# Nanobody design against a bacterial glycosyltransferase 2-like domain

The nanobody covers a helix, a short strand and the adjoining loops of a bacterial glycosyltransferase 2-like domain-containing protein. This surface mixes aromatic and aliphatic side chains with charged ones.

Target sequence: MVSEFLVSVVIPVYNAEKFVERAIKSALAQAEVAEVIVVDDGFGDGAFDICAHMAAIEPKVKHIWHENRANHGAGAARNLGILHASYPYIAFLDADDYYLPNRFKHTKATFLNAPVIPPKNSHI

Starting nanobody: QVQLQESGGGLVQAGGSLRLSCAGSGRTFSTYFMAWFRQAPGKEREFVSSISSNGSLTVYRDSVKGRFTIARDNAANAVYLQMNSLKPEDTAVYYCAALSRRDKQYYWGQGTQVTVSS

Predicted starting complex, target first:
């Protein structure tokens, strides 16, 4: 049977207090998004409280960070988000960006219309 | 490590008001995200309201918006929940909770009972 198409969105957050709420909300607005994983890689900015508020009110939002307080960079933050993802399709969103409506419409159509799911090493 | 003690609960008639307080010790609240949760008998604990560490941002669950007001006084190391127009469905144990980036978990108070009679 064709599986339902569900997306984990990973958002690395560094120095993004002004933008992170919009980024999270844009991901939550997509019907295909089943979780939003906010990886707080910041140090001493106000984005922590915003991410904590969003995780408290939105069941789909997870707020995580590295154990030490040092900035690990965007690559490390993405890797941490991947490790915590609960759904097989993983999308990335920068904290200072946002999705437009229907971001996953064509991806969903391609996924649901594909023949039996190929091995994990398949491209496209 | 922060320790939290709630007070101000009690029995009140529907339409009445209560003010809950959460006193902190061990560490100052000024670096903590603070929240109120509640748990009714036989139900899971649910979010009620939250306030940022500097007090500039507040959030409410939809069912209490316009009736409840969260506030903090970092000099007094306290957080408050003013509950107006209380309804029987607000009956629960109310918990104060504190979260900081360093701690990676919520610290919880013991809870205070709020009972709203019809």
């Amino acid at each position: 049977m064709v599986s339902e198409f569900l997306v984990s969105v990973v958002i690395p957050v560094y120095n993004a207090e002004k933008f992170v709420e919009r980024a999270i909300k844009s991901a939550l607005a997509q019907a295909e998004v089943a979780e939003v994983i906010v990886v707080d890689d910041g140090f001493g900015d106000g984005a922590f409280d915003i991410c904590a508020h969003m995780a408290a009110i939105e069941p789909k939002v997870k707020h995580i960070w590295h154990e030490n307080r040092a900035n690990h960079g965007a690559g490390a933050a993405r890797n941490l988000g991947i490790l915590h993802a609960s759904y097989p399709y993983i999308a990335f969103l920068d904290a200072d960006d946002y999705y437009l409506p229907n971001r996953f419409k064509h991806t969903k159509a391609t996924f649901l219309n594909a023949p039996v799911i190929p091995p994990k090493n398949s491209h496209i | 490590q922060v320790q939290l003690q709630e007070s101000g609960g009690g029995l009140v008639q529907a339409g009445g008001s209560l003010r809950l307080s959460c006193a902190g010790s061990g560490r100052t609240f000024s670096t903590y995200f603070m929240a109120w949760f509640r748990q009714a008998p036989g139900k899971e604990r649910e979010f009620v309201s939250s306030i940022s560490s500097n007090g500039s941002l507040t959030v409410y669950r939809d069912s209490v918006k316009g009736r409840f007001t969260i506030a903090r006084d970092n000099a007094a190391n306290a957080v408050y929940l003013q509950m107006n127009s209380l309804k029987p469905e607000d009956t629960a144990v109310y918990y104060c909770a504190a979260l900081s980036r360093r701690d990676k978990q919520y610290y919880w108070g013991q809870g205070t009972q709020v009972t709203v009679s019809s």

All structures and effects on binding here are computed from a model's assessment of the interface, not measured. Numbering is sequential along each chain and follows no antibody scheme.

At the start, the binder's CDR1, CDR2 and framework meet the target helix from D49 to I57, while CDR3 reaches target F43, F48 and W65. Each trial modifies the best design so far, called the reference.

## 1. S53T + K104P

In CDR2, S53 hydrogen-bonds to target D49 through its backbone and side chain, and in CDR3, K104 rests on target W65. Changing both gives a predicted gain, and the variant becomes the reference. T53 keeps both bonds, while P104 only grazes target W65. Threonine and proline may stiffen their loops, though neither can be credited alone.

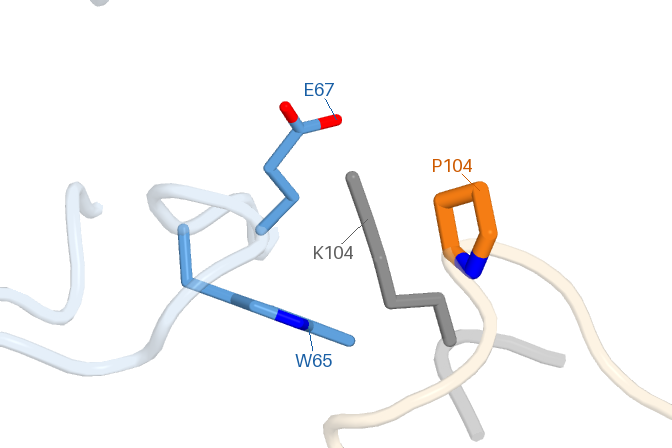
K104P beside target W65 and E67, with the old side chain gray, the new one orange and target residues blue. The close-ups each come from a single predicted structure, whose polar contacts are dashed; a bond that most other predictions lack is treated as absent in the text.

## 2. L99R + Y106K

Both changes fall in CDR3, where L99 lies against target F48 and W65, and Y106 skims target A52 and A56. The variant scores below the reference and is dropped. It cannot be placed reliably on the target. A charged arginine may be a poor substitute for leucine between two aromatic rings.

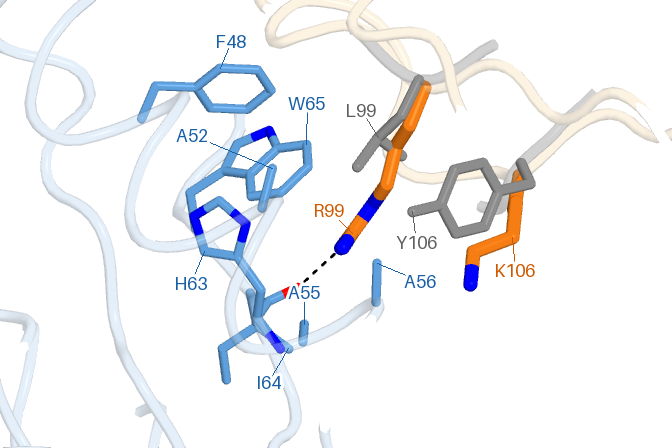
L99R and Y106K with target F48, A52, A56 and W65.

## 3. S52T + R101Y

S52 in CDR2 sits against target D49. R101 in CDR3 forms a salt bridge with target D40, makes a backbone hydrogen bond to target W65, and contacts target F48 and the like-charged R69. The result is a large predicted loss, with no dependable pose. Tyrosine cannot form the salt bridge, and threonine's extra methyl may crowd the helix.

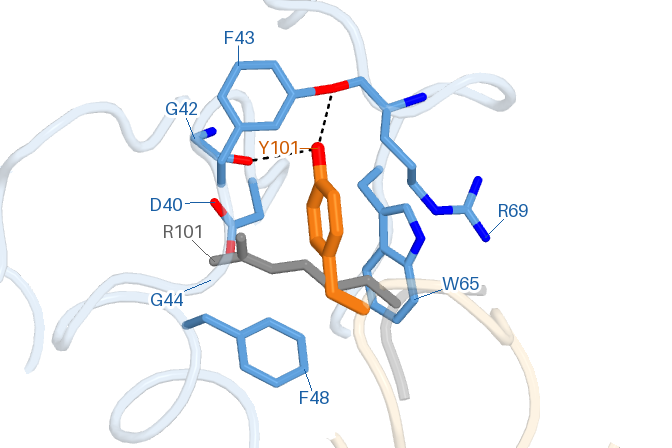
R101Y among target D40, F48, W65 and R69.

## 4. S52H + T53N

These CDR2 neighbours both engage target D49, S52 by packing and T53 by hydrogen bonds. The variant is predicted to bind far more weakly, and its placement is uncertain. Histidine may be too bulky this close to the helix, and asparagine may lack the geometry to replace threonine's hydroxyl.

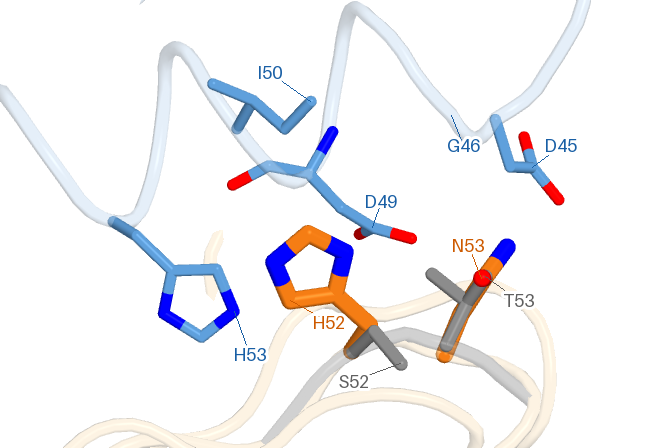
S52H and T53N, laid onto the reference pose, near target D49 and H53.

## 5. L99Q + D103V

Within CDR3, L99 packs against target F48 and W65, while D103 only brushes that tryptophan. The pair is inferior by the score. Q99 makes just glancing contact with target F48, A52, H63 and W65, and V103 stays peripheral. Binder F33 gains contact with target A56, but the loss of leucine's hydrophobic packing probably matters more.

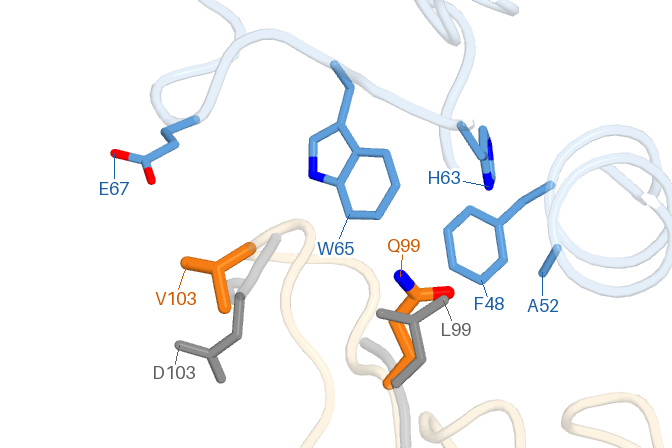
L99Q and D103V with target F48, A52, H63 and W65.

## 6. S50D + D103S

S50 in CDR2 hydrogen-bonds to target H53, and D103 in CDR3 lightly touches target W65. Together the changes are predicted to be strongly deleterious. No trustworthy pose emerges. Aspartate can pair with histidine in principle, but burying a charge where a small hydroxyl fits may be costly.

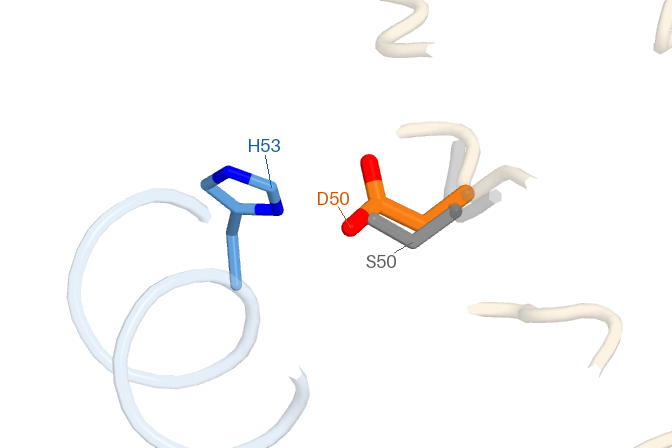
S50D beside target H53.

## 7. L99Y + S100Y

L99 rests on target F48 and W65, which its CDR3 neighbour S100 only grazes. With two tyrosines, the design scores far below the reference. Its contacts cannot be assigned with confidence. Although aromatic rings often pack well together, this spot may have too little room for them.

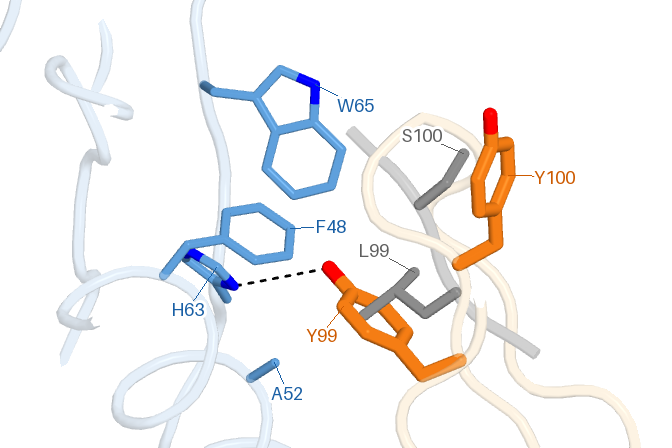
L99Y and S100Y near target F48, A52, H63 and W65.

## 8. L57F + R101W

L57 in CDR2 has no consistent target contact, whereas R101 in CDR3 pairs with target D40 and also engages target F48, W65 and R69. Weaker binding is predicted for this variant. F57 just reaches target I50. W101 packs against target F43 and F48 and keeps the backbone bond to target W65, while binder P104 gains contact with target E67. The new packing apparently does not make up for the missing salt bridge, though F57 may also contribute.

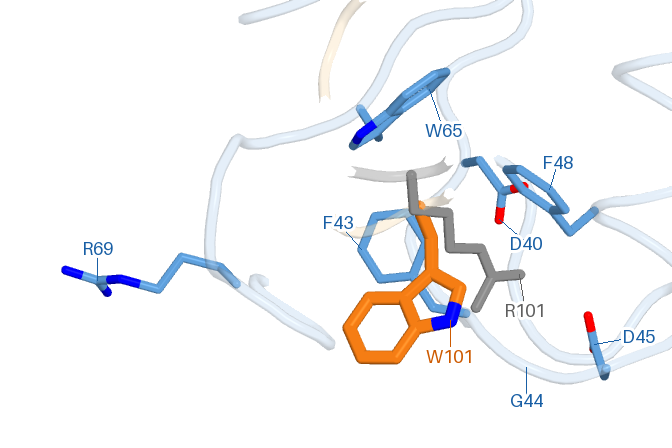
R101W among target D40, F43, F48, W65 and R69.

## 9. T53V + L57Y

In CDR2, T53 holds target D49 through backbone and side-chain hydrogen bonds, and L57 has no steady partner. The outcome is a predicted loss. V53 keeps the backbone bond and packs on the aspartate, while Y57 skims target E21. Valine has threonine's shape without its hydroxyl, so the lost hydrogen bond is a likely cause.

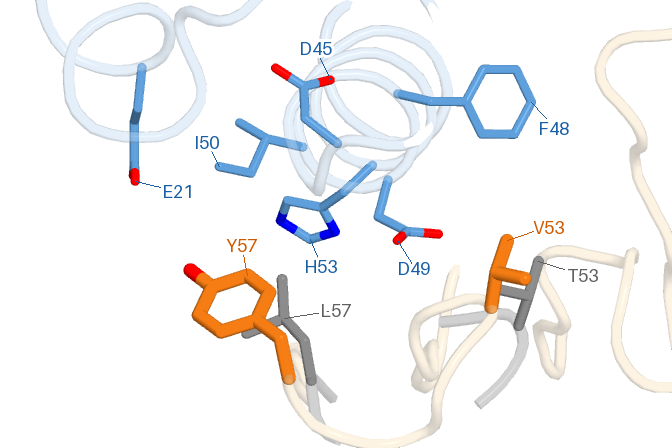
T53V and L57Y with target E21, D49 and H53.

## 10. R102E + D103K

These changes reverse two adjacent charges in CDR3, where R102 and D103 each make faint contact with target W65. The variant is predicted to bind more tightly and becomes the reference. E102 lightly touches target W65, E67, N68 and R69, and K103 brushes target W65 and E67. The new charges may better complement target R69 and E67, but such light contacts do not settle the cause.

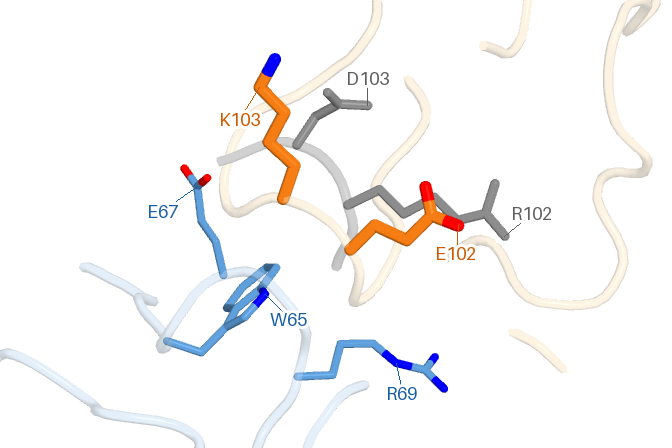
R102E and D103K beside target W65, E67 and R69.

## 11. S50E + R101H

S50 in CDR2 hydrogen-bonds to target H53. R101 in CDR3 now bonds to the backbone of target G42, in addition to its contacts with target D40, F48, W65 and R69. The variant is far inferior by the score and has no reliable pose. Glutamate may overfill the serine's space, while histidine is shorter than arginine and mostly uncharged.

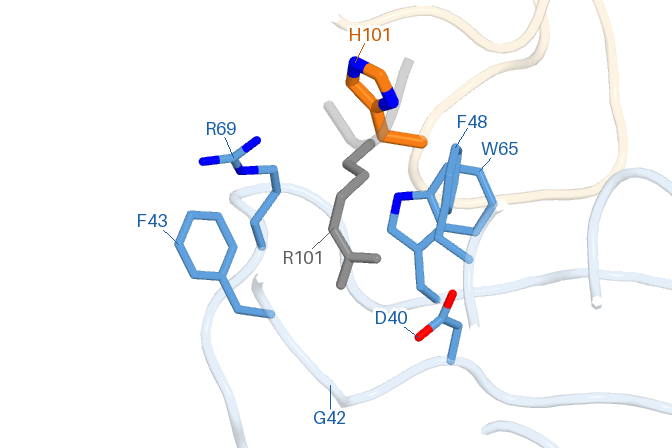
R101H, laid onto the reference pose, with target D40, G42, F48, W65 and R69.

## 12. F33Y + L99R

F33 in CDR1 lies on target A52 and H53, and L99 in CDR3 on target F48 and W65. A large predicted loss follows, and the binding geometry is unresolved. Arginine at 99 again accompanies a loss, consistent with a need for a nonpolar residue. The hydroxyl of Y33 may add a burial penalty.

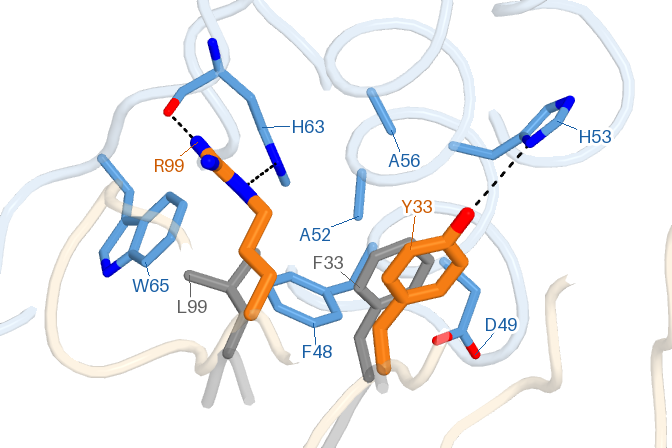
F33Y and L99R with target F48, A52, H53 and W65.

## 13. I51L + L57P

Both positions are in CDR2: I51 grazes target H53, and in the current reference L57 packs against it. The pair is predicted to be beneficial and is carried forward. L51 and P57 touch that histidine only lightly, so their own contacts do not explain the result. Elsewhere, binder S52 gains a hydrogen bond to target H53, binder T53 meets target F48, and framework F37 meets target A56. The changes may reshape CDR2 so that the binder sits better on the helix.

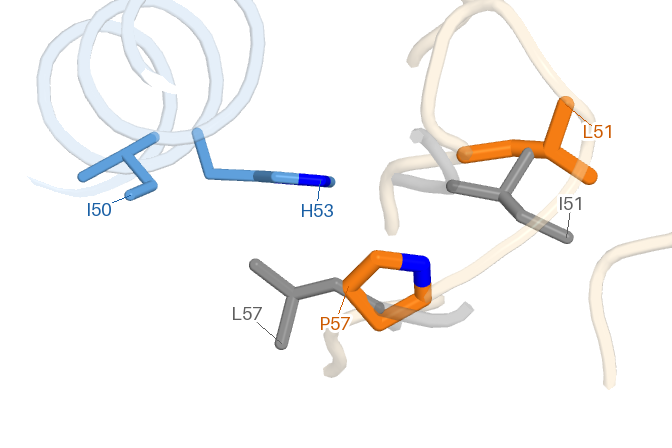
I51L and L57P near target I50 and H53.

## 14. S50L + S100I

S50 in CDR2 hydrogen-bonds to target H53, while S100 in CDR3 sits at the edge of target F48 and W65. The variant is predicted to bind much more weakly, and no convincing pose is found. Like aspartate and glutamate, leucine is larger than serine and lacks its hydroxyl. This suggests a tight polar site at position 50, although each replacement comes with a second change.

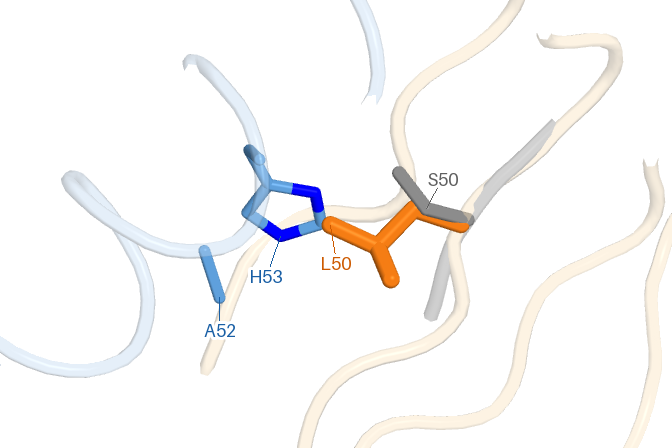
S50L, laid onto the reference pose, beside target A52 and H53.

## 15. K103N + Y106W

In CDR3, K103 now packs against target E67, and Y106 skims target A52 and A56. This variant scores below the reference. N103 only brushes target W65, and W106 target A52. Binder F47 gains contact with target H53, but binder S52 loses its bond to that residue, and binder V59 and P104 lose their packing on target I57 and I64, respectively. Removing the positive charge or enlarging the ring may shift the whole binder.

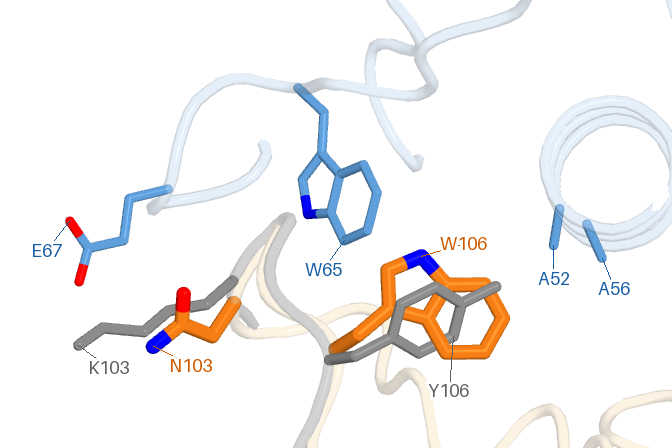
K103N and Y106W with target A52, A56, W65 and E67.

## The final design and what the target favors

The best design comes from trial 13 and carries I51L + S53T + L57P + R102E + D103K + K104P. It scores far above the start, and its interface is predicted with moderate confidence.

Final nanobody: QVQLQESGGGLVQAGGSLRLSCAGSGRTFSTYFMAWFRQAPGKEREFVSSLSTNGSPTVYRDSVKGRFTIARDNAANAVYLQMNSLKPEDTAVYYCAALSREKPQYYWGQGTQVTVSS

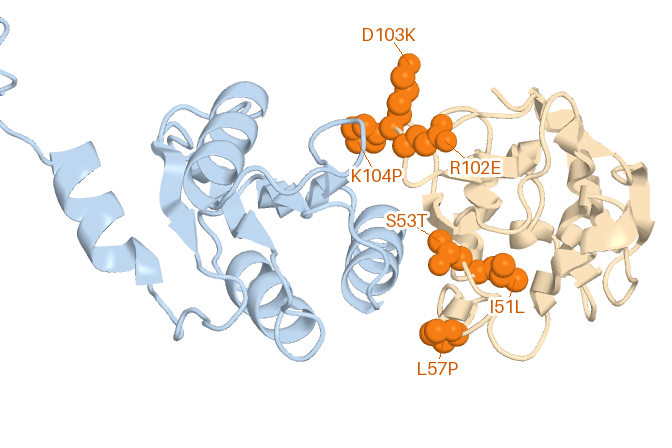
The final complex, with the target pale blue, the binder pale orange and side chains that differ from the start as orange spheres.

Because every trial pairs two changes, preferences at single positions are inferences. Along the helix, the predictions favor small hydroxyl-bearing residues at binder positions 50, 52 and 53, which hydrogen-bond to target H53 and D49. Around them, nonpolar binder residues F33, F37, F47 and V59 cover target A52, H53, A56 and I57. Binder L51 and P57 are favored together, perhaps for loop shape.

In CDR3, the predictions favor leucine at 99 against target F48 and W65, and arginine at 101. In the final model that arginine packs against target G44, F48 and R69 and keeps its backbone bond to target W65. Its earlier salt bridge is absent, so its reach may matter as well as its charge. Glutamate at 102 with lysine at 103 suits the charged target loop around E67, and proline at 104 lies on target I64 and W65.

The predictions disfavor larger residues at binder positions 50 and 52, loss of the hydroxyl at 53, charged, polar or bulky residues at 99, and aromatic rings in place of R101.